Scientist: The target is ribose 5-phosphate isomerase from Clostridium, with this sequence: MYNADKYKKIIDIICSIKGIDENELCKILKDKDLKYLLFLFLKKYKCDNLERISRDFFINNKKVVNYNFRKAQEKLLINSQFREIYFEIEKEIEK

The starting nanobody, numbered sequentially along its chain, is: QVQLQESGGGLVQAGGSLRLSCAASGNISDSFHFGWYRQAPGKEREFVAAILDDGRLLYADSVKGRFTISRDNAKNTVYLQMNSLKPEDTAVYYCASIMIPYWGQGTQVTVSS

Modelled complex:
């Protein structure tokens, strides 16, 4: 089960960081930090349904999703600037 | 809300040991990750060690082999055992979690030569 409203909101906020157009979602995957933020928030809000991720990002391998999530968690604890960005985005999502 | 409280700092001679504690309280989830950072006067805050909810341990290169992070889930407490301390380990040590967006006051560690 996932939160449909949060899924789009998460993507919209992440796209706004780098001015990514809604027709260019794959550009998120080309920026390591945006990719990590994507997977962190999709997991946090239980919007990580593989069917939807494969449709929008062409990722149909659960191992790829899990690997990136684990790497994102590591960066979140190691890098204080990344943590600050994460919590700024979390605030925007919760508005 | 989750609250973290650091303790166990103090003055110690080079070569000595200290054990820092980070007690977590409040609404703690099963996916709780902890990290330790430190900040010396005039320097940027740097990563020291982390323990993830799946048991993975991460260490900065400068402390590998000397520092050990551990967790006591029954007490919701994370420990940083610091052995073979050097004057360059002198800093305020902070406990952190991905659930807490701010830094606490930390605990001072001072290593004399």
């Amino acid at each position: 089960m996932y939160n449909a409203d949060k899924y789009k909101k998460i993507i919209d906020i992440i796209c706004s960081i780098k001015g990514i157009d809604e027709n260019e979602l794959c550009k998120i995957l080309k920026d390591k930090d945006l990719k990590y933020l994507l997977f962190l928030f999709l997991k946090k809000y239980k919007c990580d349904n593989l069917e939807r991720i494969s449709r929008d990002f062409f990722i149909n391998n659960k191992k790829v999703v899990n690997y990136n999530f684990r790497k994102a968690q590591e960066k979140l604890l190691i890098n204080s600037q990344f943590r600050e960005i994460y919590f700024e985005i979390e605030k925007e999502i919760e508005k | 809300q989750v609250q973290l409280q650091e303790s166990g700092g103090g003055l110690v001679q080079a070569g000595g040991s200290l054990r820092l504690s980070c007690a977590a309280s409040g609404n703690i989830s099963d996916s709780f990750h902890f990290g330790w950072y430190r900040q010396a006067p005039g320097k940027e805050r740097e990563f020291v060690a982390a323990i993830l909810d799946d048991g993975r341990l991460l260490y900065a290169d400068s402390v590998k082999g000397r520092f050990t992070i551990s967790r006591d889930n029954a007490k919701n407490t994370v420990y940083l055992q610091m052995n073979s301390l050097k004057p360059e380990d002198t800093a305020v040590y902070y406990c952190a979690s991905i659930m807490i967006p701010y830094w606490g006051q930390g605990t001072q560690v001072t290593v004399s030569s």

Colleague: All structures here are computed rather than measured, as is every verdict on whether a swap strengthens, weakens or maintains binding.

Scientist: What happens with Leu58Ile in the binder's CDR2, together with Ile98Val and Pro101Asn in CDR3?

Colleague: Predicted binding is greatly improved, and this variant becomes the running best. The starting nanobody cannot be placed reliably on the target. Now Ile58 rests against target Glu74 and Val98 against target Leu77 and Arg83, all in helices, while Asn101 finds no consistent partner. The new branched side chains may fit that surface better, but no single swap can take the credit.

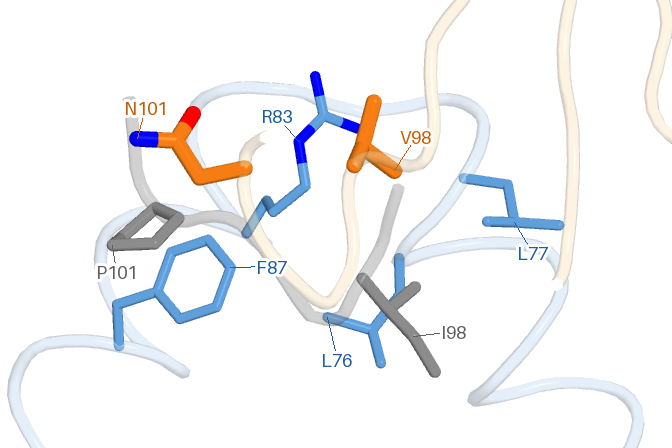
Ile98Val and Pro101Asn, with old side chains gray, new ones orange, and target Leu76, Leu77, Arg83 and Phe87 blue. Dashes in these pictures mark polar contacts in a single prediction; only those that persist from model to model count as bonds in the text.

Scientist: On that background, what about Leu52Lys and Arg56Gly in CDR2, plus Val98Tyr in CDR3?

Colleague: They leave predicted binding sharply reduced, with no dependable placement, so they are dropped. In the running best, binder Leu52 and Val98 both lie against target Leu77, while binder Arg56 hydrogen-bonds to the target's Gln73 and Arg70 backbone and forms a salt bridge with its Glu74. A charge and a large ring beside that leucine could be disruptive, as could losing the arginine.

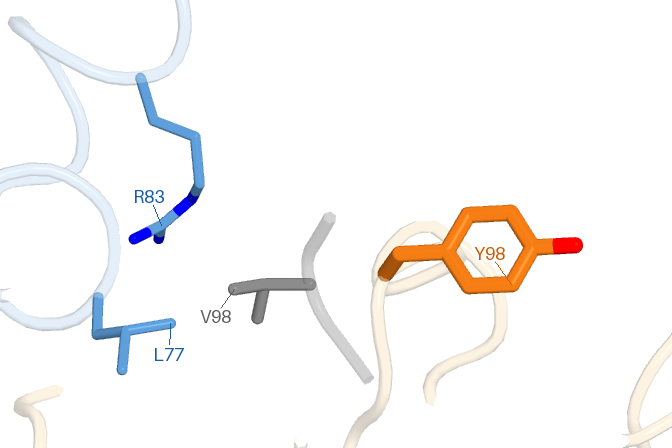
Val98Tyr near target Leu77 and Arg83, with the variant laid onto the earlier design's pose.

Scientist: How does Ile100Leu in CDR3 fare?

Colleague: Predicted binding is improved, making this the running best. Ile100 has no stable contact, and Leu100 only brushes target Lys44 and Glu90. Elsewhere, binder Asp30 gains a salt bridge to target Lys46, and binder Phe32 settles against target Lys43 and Phe69. The binder also gives up two hydrogen bonds from Arg56 and the packing of Met99 against target Tyr86. Moving the side chain's branch point may help indirectly, by letting neighbouring loops sit differently.

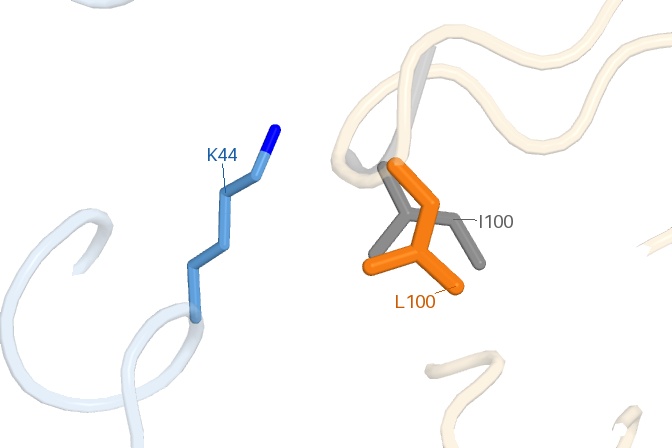
Ile100Leu beside target Lys44, with the old binder laid onto the new pose.

Scientist: And Phe32Thr in CDR1?

Colleague: That reduces predicted binding, so Phe32 stays. Its ring lies against target Lys43 and Phe69, whereas threonine holds on to nothing, and binder Asp30 loses its salt bridge too. Threonine is probably too short to reach a surface where an aromatic ring can meet both another ring and a lysine's hydrocarbon stem.

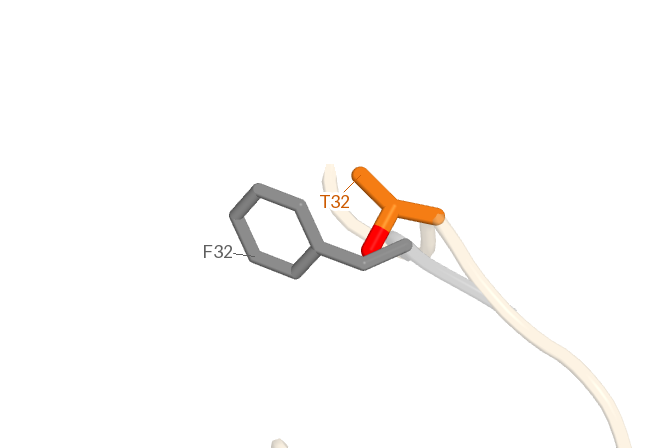
Phe32Thr, with the old binder laid onto the new pose and no target residue close enough to draw.

Scientist: What does Ser29Thr do, in the same loop?

Colleague: Predicted binding is essentially unchanged. Neither side chain engages the target consistently, so the extra methyl group presumably has nothing to act on. The running best keeps Ser29.

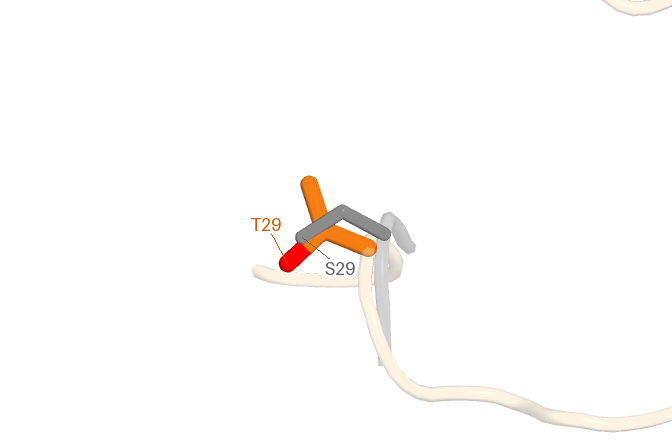
Ser29Thr, with no target residue near enough to be drawn.

Scientist: Suppose each loop takes one swap: Phe32Tyr, Arg56Gly and Asn101Gly.

Colleague: Predicted binding stays about level, and none is adopted. Tyr32 keeps the ring contact with target Phe69, though not Lys43. Gly56 gives up the salt bridge to target Glu74 and merely grazes target Arg70. Asn101, which in the running best meets target Phe87 and hydrogen-bonds to target Glu90, becomes a glycine that hardly reaches Phe87. Those polar bonds seem dispensable in this combination, although gains and losses could be cancelling.

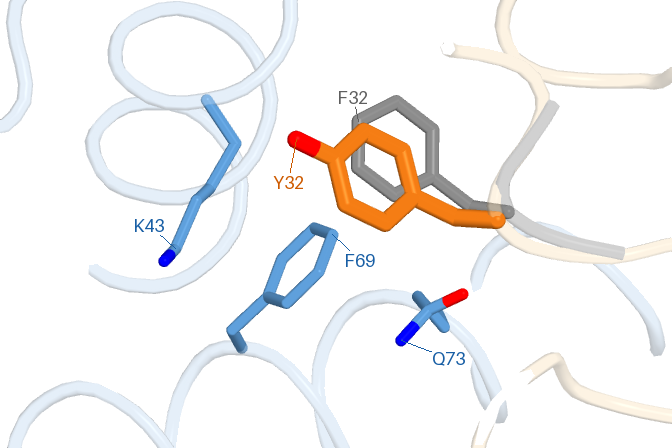
Phe32Tyr with target Lys43, Phe69 and Gln73.

Scientist: What comes of Met99Lys in CDR3?

Colleague: A large reduction in predicted binding, so methionine remains. Met99 nestles among target Leu40, Lys43, Lys44, Phe69 and Leu76, and its backbone hydrogen-bonds to target Lys44 and Tyr86. Lysine loses those contacts and brings a positive charge near target Lys44, while binder Asp30 and Phe32 lose their partners as well. The pocket appears to suit a flexible, nonpolar chain, and charge repulsion probably adds to the cost.

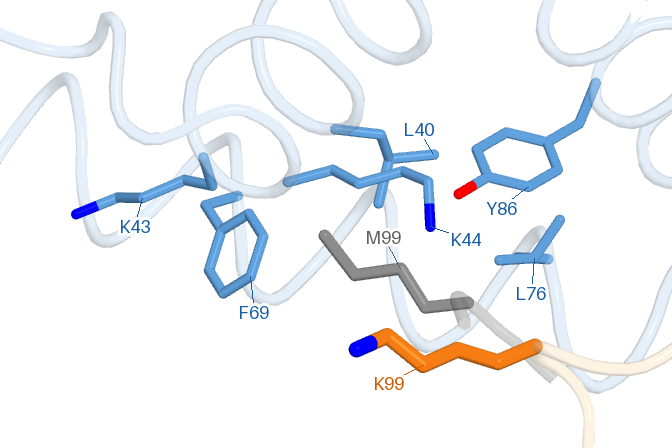
Met99Lys among target Leu40, Lys43, Lys44, Phe69, Leu76 and Tyr86.

Scientist: And Asn101His, further along CDR3?

Colleague: Here predicted binding is reduced, and Asn101 is retained. The local contacts don't explain it, since both residues touch target Phe87 and hydrogen-bond to target Glu90. Further away, binder Arg56 gains hydrogen bonds, but Asp30 and Phe32 in CDR1 lose their contacts. The larger side chain might shift how the whole nanobody sits.

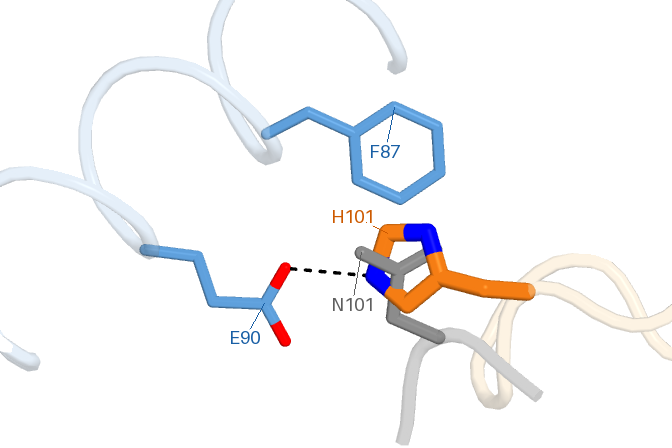
Asn101His beside target Phe87 and Glu90.

Scientist: How about Leu52Met in CDR2?

Colleague: It makes no real difference to predicted binding. Leucine touches target Gln73 and Leu77, while methionine keeps only Gln73. Another nonpolar chain of similar size seems acceptable here, perhaps because other binder residues also cover that target leucine. Leu52 stays.

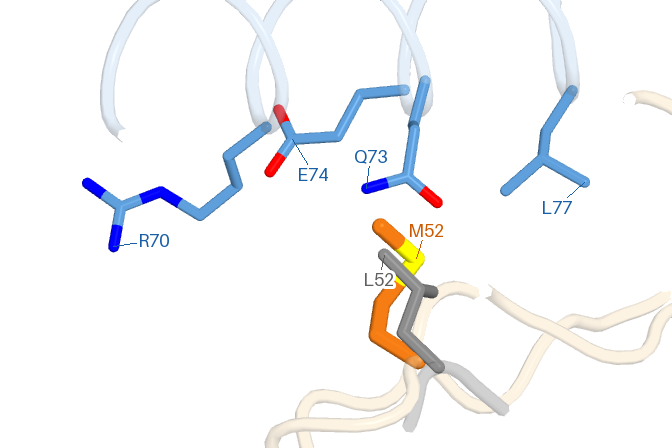
Leu52Met with target Arg70, Gln73, Glu74 and Leu77.

Scientist: What is the result of Phe32Glu in CDR1?

Colleague: Predicted binding is reduced, and the swap is discarded. Glutamate might look like a partner for target Lys43, but it forms no lasting contact, and the ring's packing against target Lys43 and Phe69 is gone. As with threonine, binder Asp30 also loses its salt bridge. Both results suggest that this spot favors a broad aromatic surface.

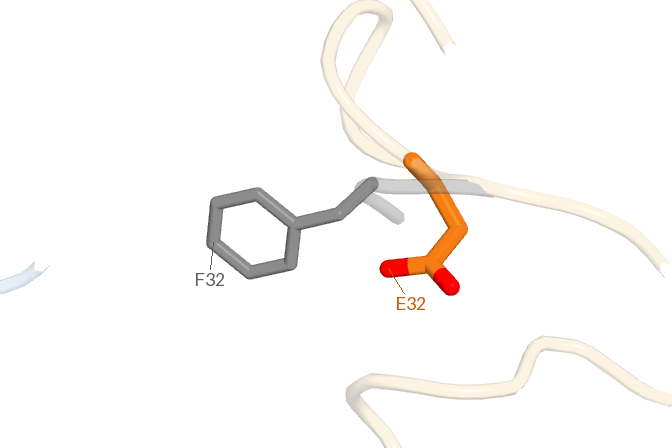
Phe32Glu, with the old binder laid onto the new pose and no target residue within drawing range.

Scientist: What if Ile58Leu restores the starting residue in CDR2?

Colleague: Predicted binding holds steady. Isoleucine lies against target Glu74 and Ile78, and leucine against Glu74 alone, so the extra contact seems to count for little. This hints that the first variant's gain owes more to its CDR3 swaps, though the background now differs. Ile58 is carried forward.

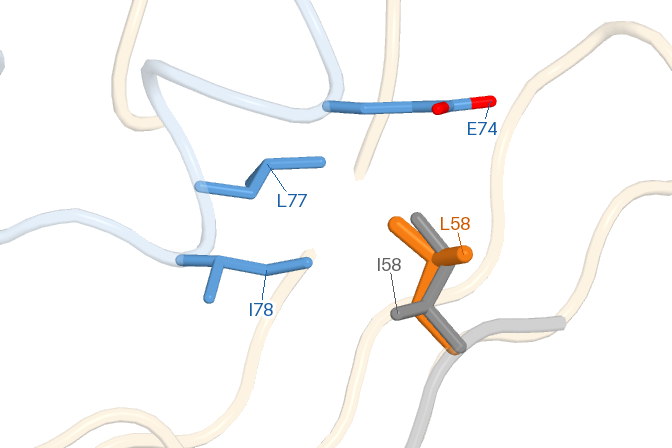
Ile58Leu near target Glu74, Leu77 and Ile78.

Scientist: What about Val98Met, Met99Trp and Asn101Val, all in CDR3?

Colleague: Predicted binding is greatly reduced, and the variant is set aside. It has no trustworthy docked arrangement, so its contacts are unknown. In the running best, Val98 fits against target Leu76, Leu77 and Arg83, Met99 occupies its pocket, and Asn101 bonds to target Glu90. Enlarging two adjacent interface residues could overcrowd the site, but the three effects cannot be separated.

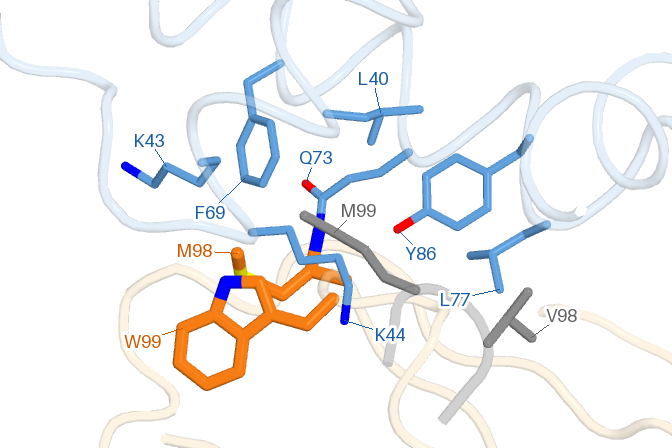
Met99Trp and Val98Met with target Leu40, Lys43, Lys44, Phe69, Gln73, Leu77 and Tyr86.

Scientist: And Asp30Gln, Arg56Asp and Met99Leu, spread across the three loops?

Colleague: This combination reduces predicted binding steeply and is not kept. Gln30 loses the salt bridge to target Lys46, while Asp56 pairs with target Arg70 in place of the arginine's pairing with target Glu74. Leu99 reaches only target Leu76 out of methionine's whole pocket, and binder Phe32 loses its packing. A shorter, branched chain may fill that pocket poorly, though the other swaps could share the blame.

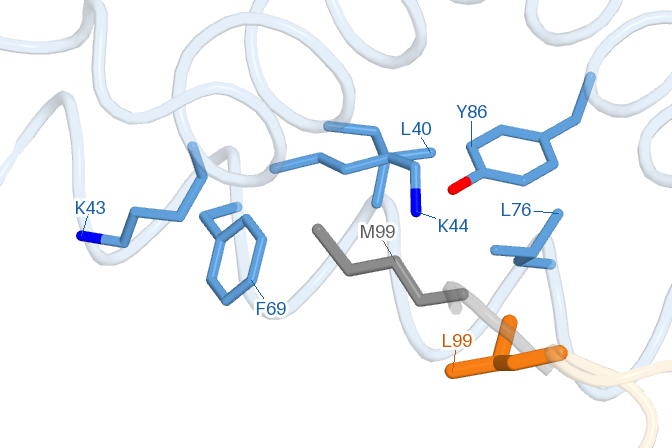
Met99Leu among target Leu40, Lys43, Lys44, Phe69, Leu76 and Tyr86.

Scientist: How does His33Pro in CDR1 turn out?

Colleague: Predicted binding is about the same, so the running best stands. Histidine hydrogen-bonds to target Gln73 and touches target Leu77, whereas proline simply rests against both. Binder Asp53 picks up a backbone hydrogen bond to that glutamine, which may compensate, while binder Asp30 loses its salt bridge. The histidine's own hydrogen bond looks replaceable.

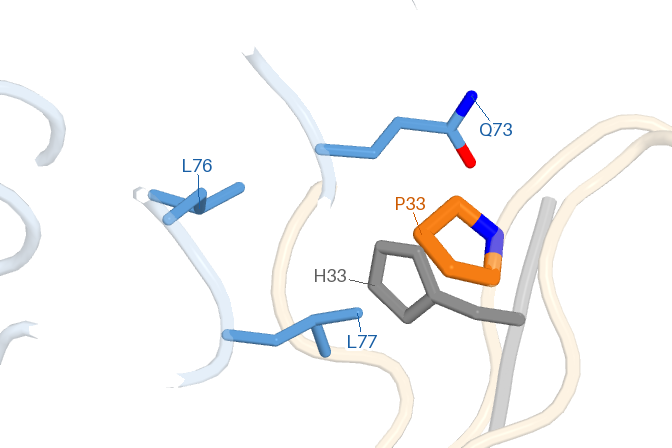
His33Pro beside target Gln73, Leu76 and Leu77.

Scientist: And Asp30Tyr, also in CDR1?

Colleague: There is no appreciable change in predicted binding. The salt bridge to target Lys46 gives way to a hydrogen bond and packing against the same lysine. That looks like an even trade, suggesting that a negative charge is optional here. Asp30 remains.

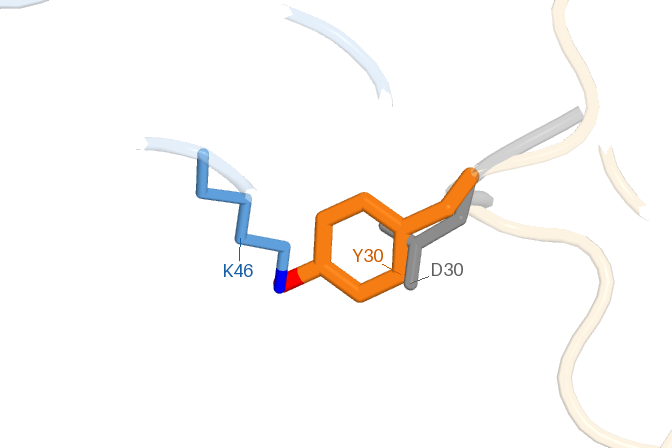
Asp30Tyr next to target Lys46.

Scientist: What does His33Asp do in that loop?

Colleague: It improves predicted binding and becomes the running best. Aspartate keeps the contact with target Leu77 but lacks histidine's hydrogen bond to target Gln73, which now bonds to binder Arg56. Binder Phe32 and Leu100 both gain packing against target Lys44, while binder Ala50 and Leu52 each lose a contact. Since proline brings no gain, smaller size alone is an unlikely explanation. The negative charge may suit this lysine- and arginine-rich site, although Asp33 forms no salt bridge.

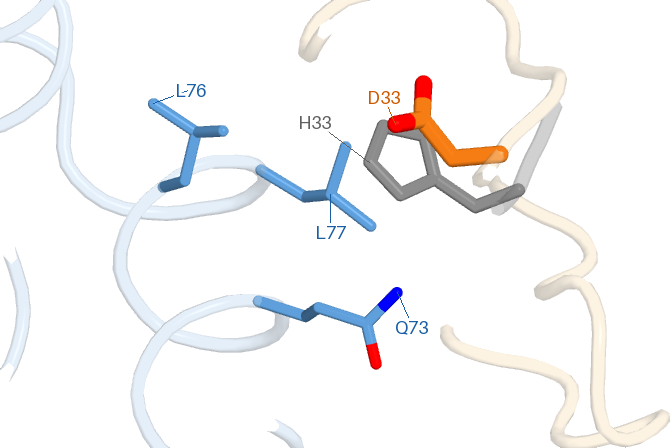
His33Asp beside target Gln73, Leu76 and Leu77.

Scientist: With that in place, what about Leu52Val in CDR2?

Colleague: Predicted binding is effectively unchanged, and leucine is kept. Valine touches target Gln73 where leucine touches target Leu77. Binder Phe32 also slips off target Phe69, and binder Asn101 stops packing against target Glu90, without evident cost. As with methionine, the position seems tolerant of different nonpolar shapes.

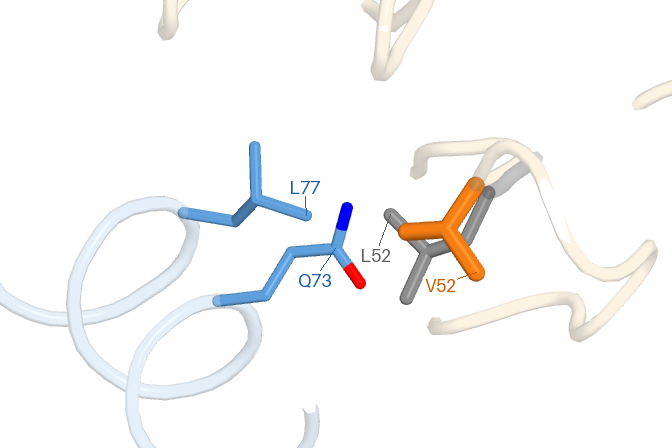
Leu52Val with target Gln73 and Leu77.

Scientist: Which design is best overall?

Colleague: The one carrying His33Asp, Leu58Ile, Ile98Val, Ile100Leu and Pro101Asn. Its predicted binding is greatly improved over the start, and its interface is modelled with confidence. Its sequence is: QVQLQESGGGLVQAGGSLRLSCAASGNISDSFDFGWYRQAPGKEREFVAAILDDGRLIYADSVKGRFTISRDNAKNTVYLQMNSLKPEDTAVYYCASVMLNYWGQGTQVTVSS

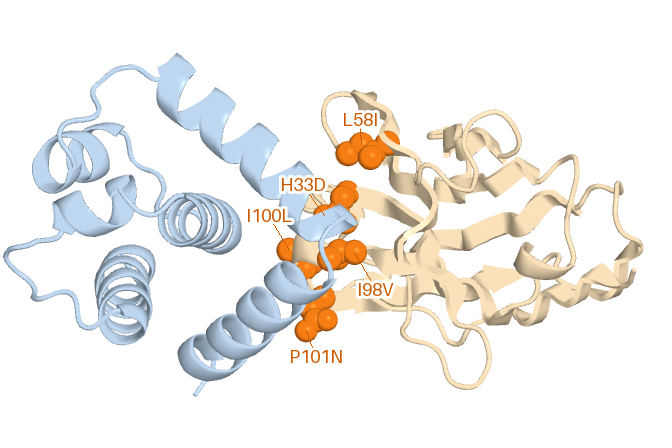
The whole final complex, with the target pale blue, the binder pale orange, and side chains that differ from the start as orange spheres.

Scientist: So what does this target want from a binder?

Colleague: The predictions favor close nonpolar packing against its helices. That means methionine at binder position 99, in the pocket of target Leu40, Lys43, Lys44, Phe69 and Leu76, with an aromatic ring at 32 and leucine at 100 alongside. They also favor covering the target's Leu77 and Ile78 patch, a job shared by the binder's compact Val98, its nonpolar residues at 52 and 58, and framework Tyr37 and Phe47. Aspartate is preferred at binder position 33, and asparagine over histidine at 101, which joins framework Trp103 against target Phe87.

The salt bridges from binder Asp30 and Arg56 appear more negotiable, and conservative swaps at 29, 52 and 58 change little. The predictions argue against lysine at 99, small polar or acidic residues at 32, and, less certainly because those swaps come in groups, bulkier residues at 98 or tryptophan or leucine at 99.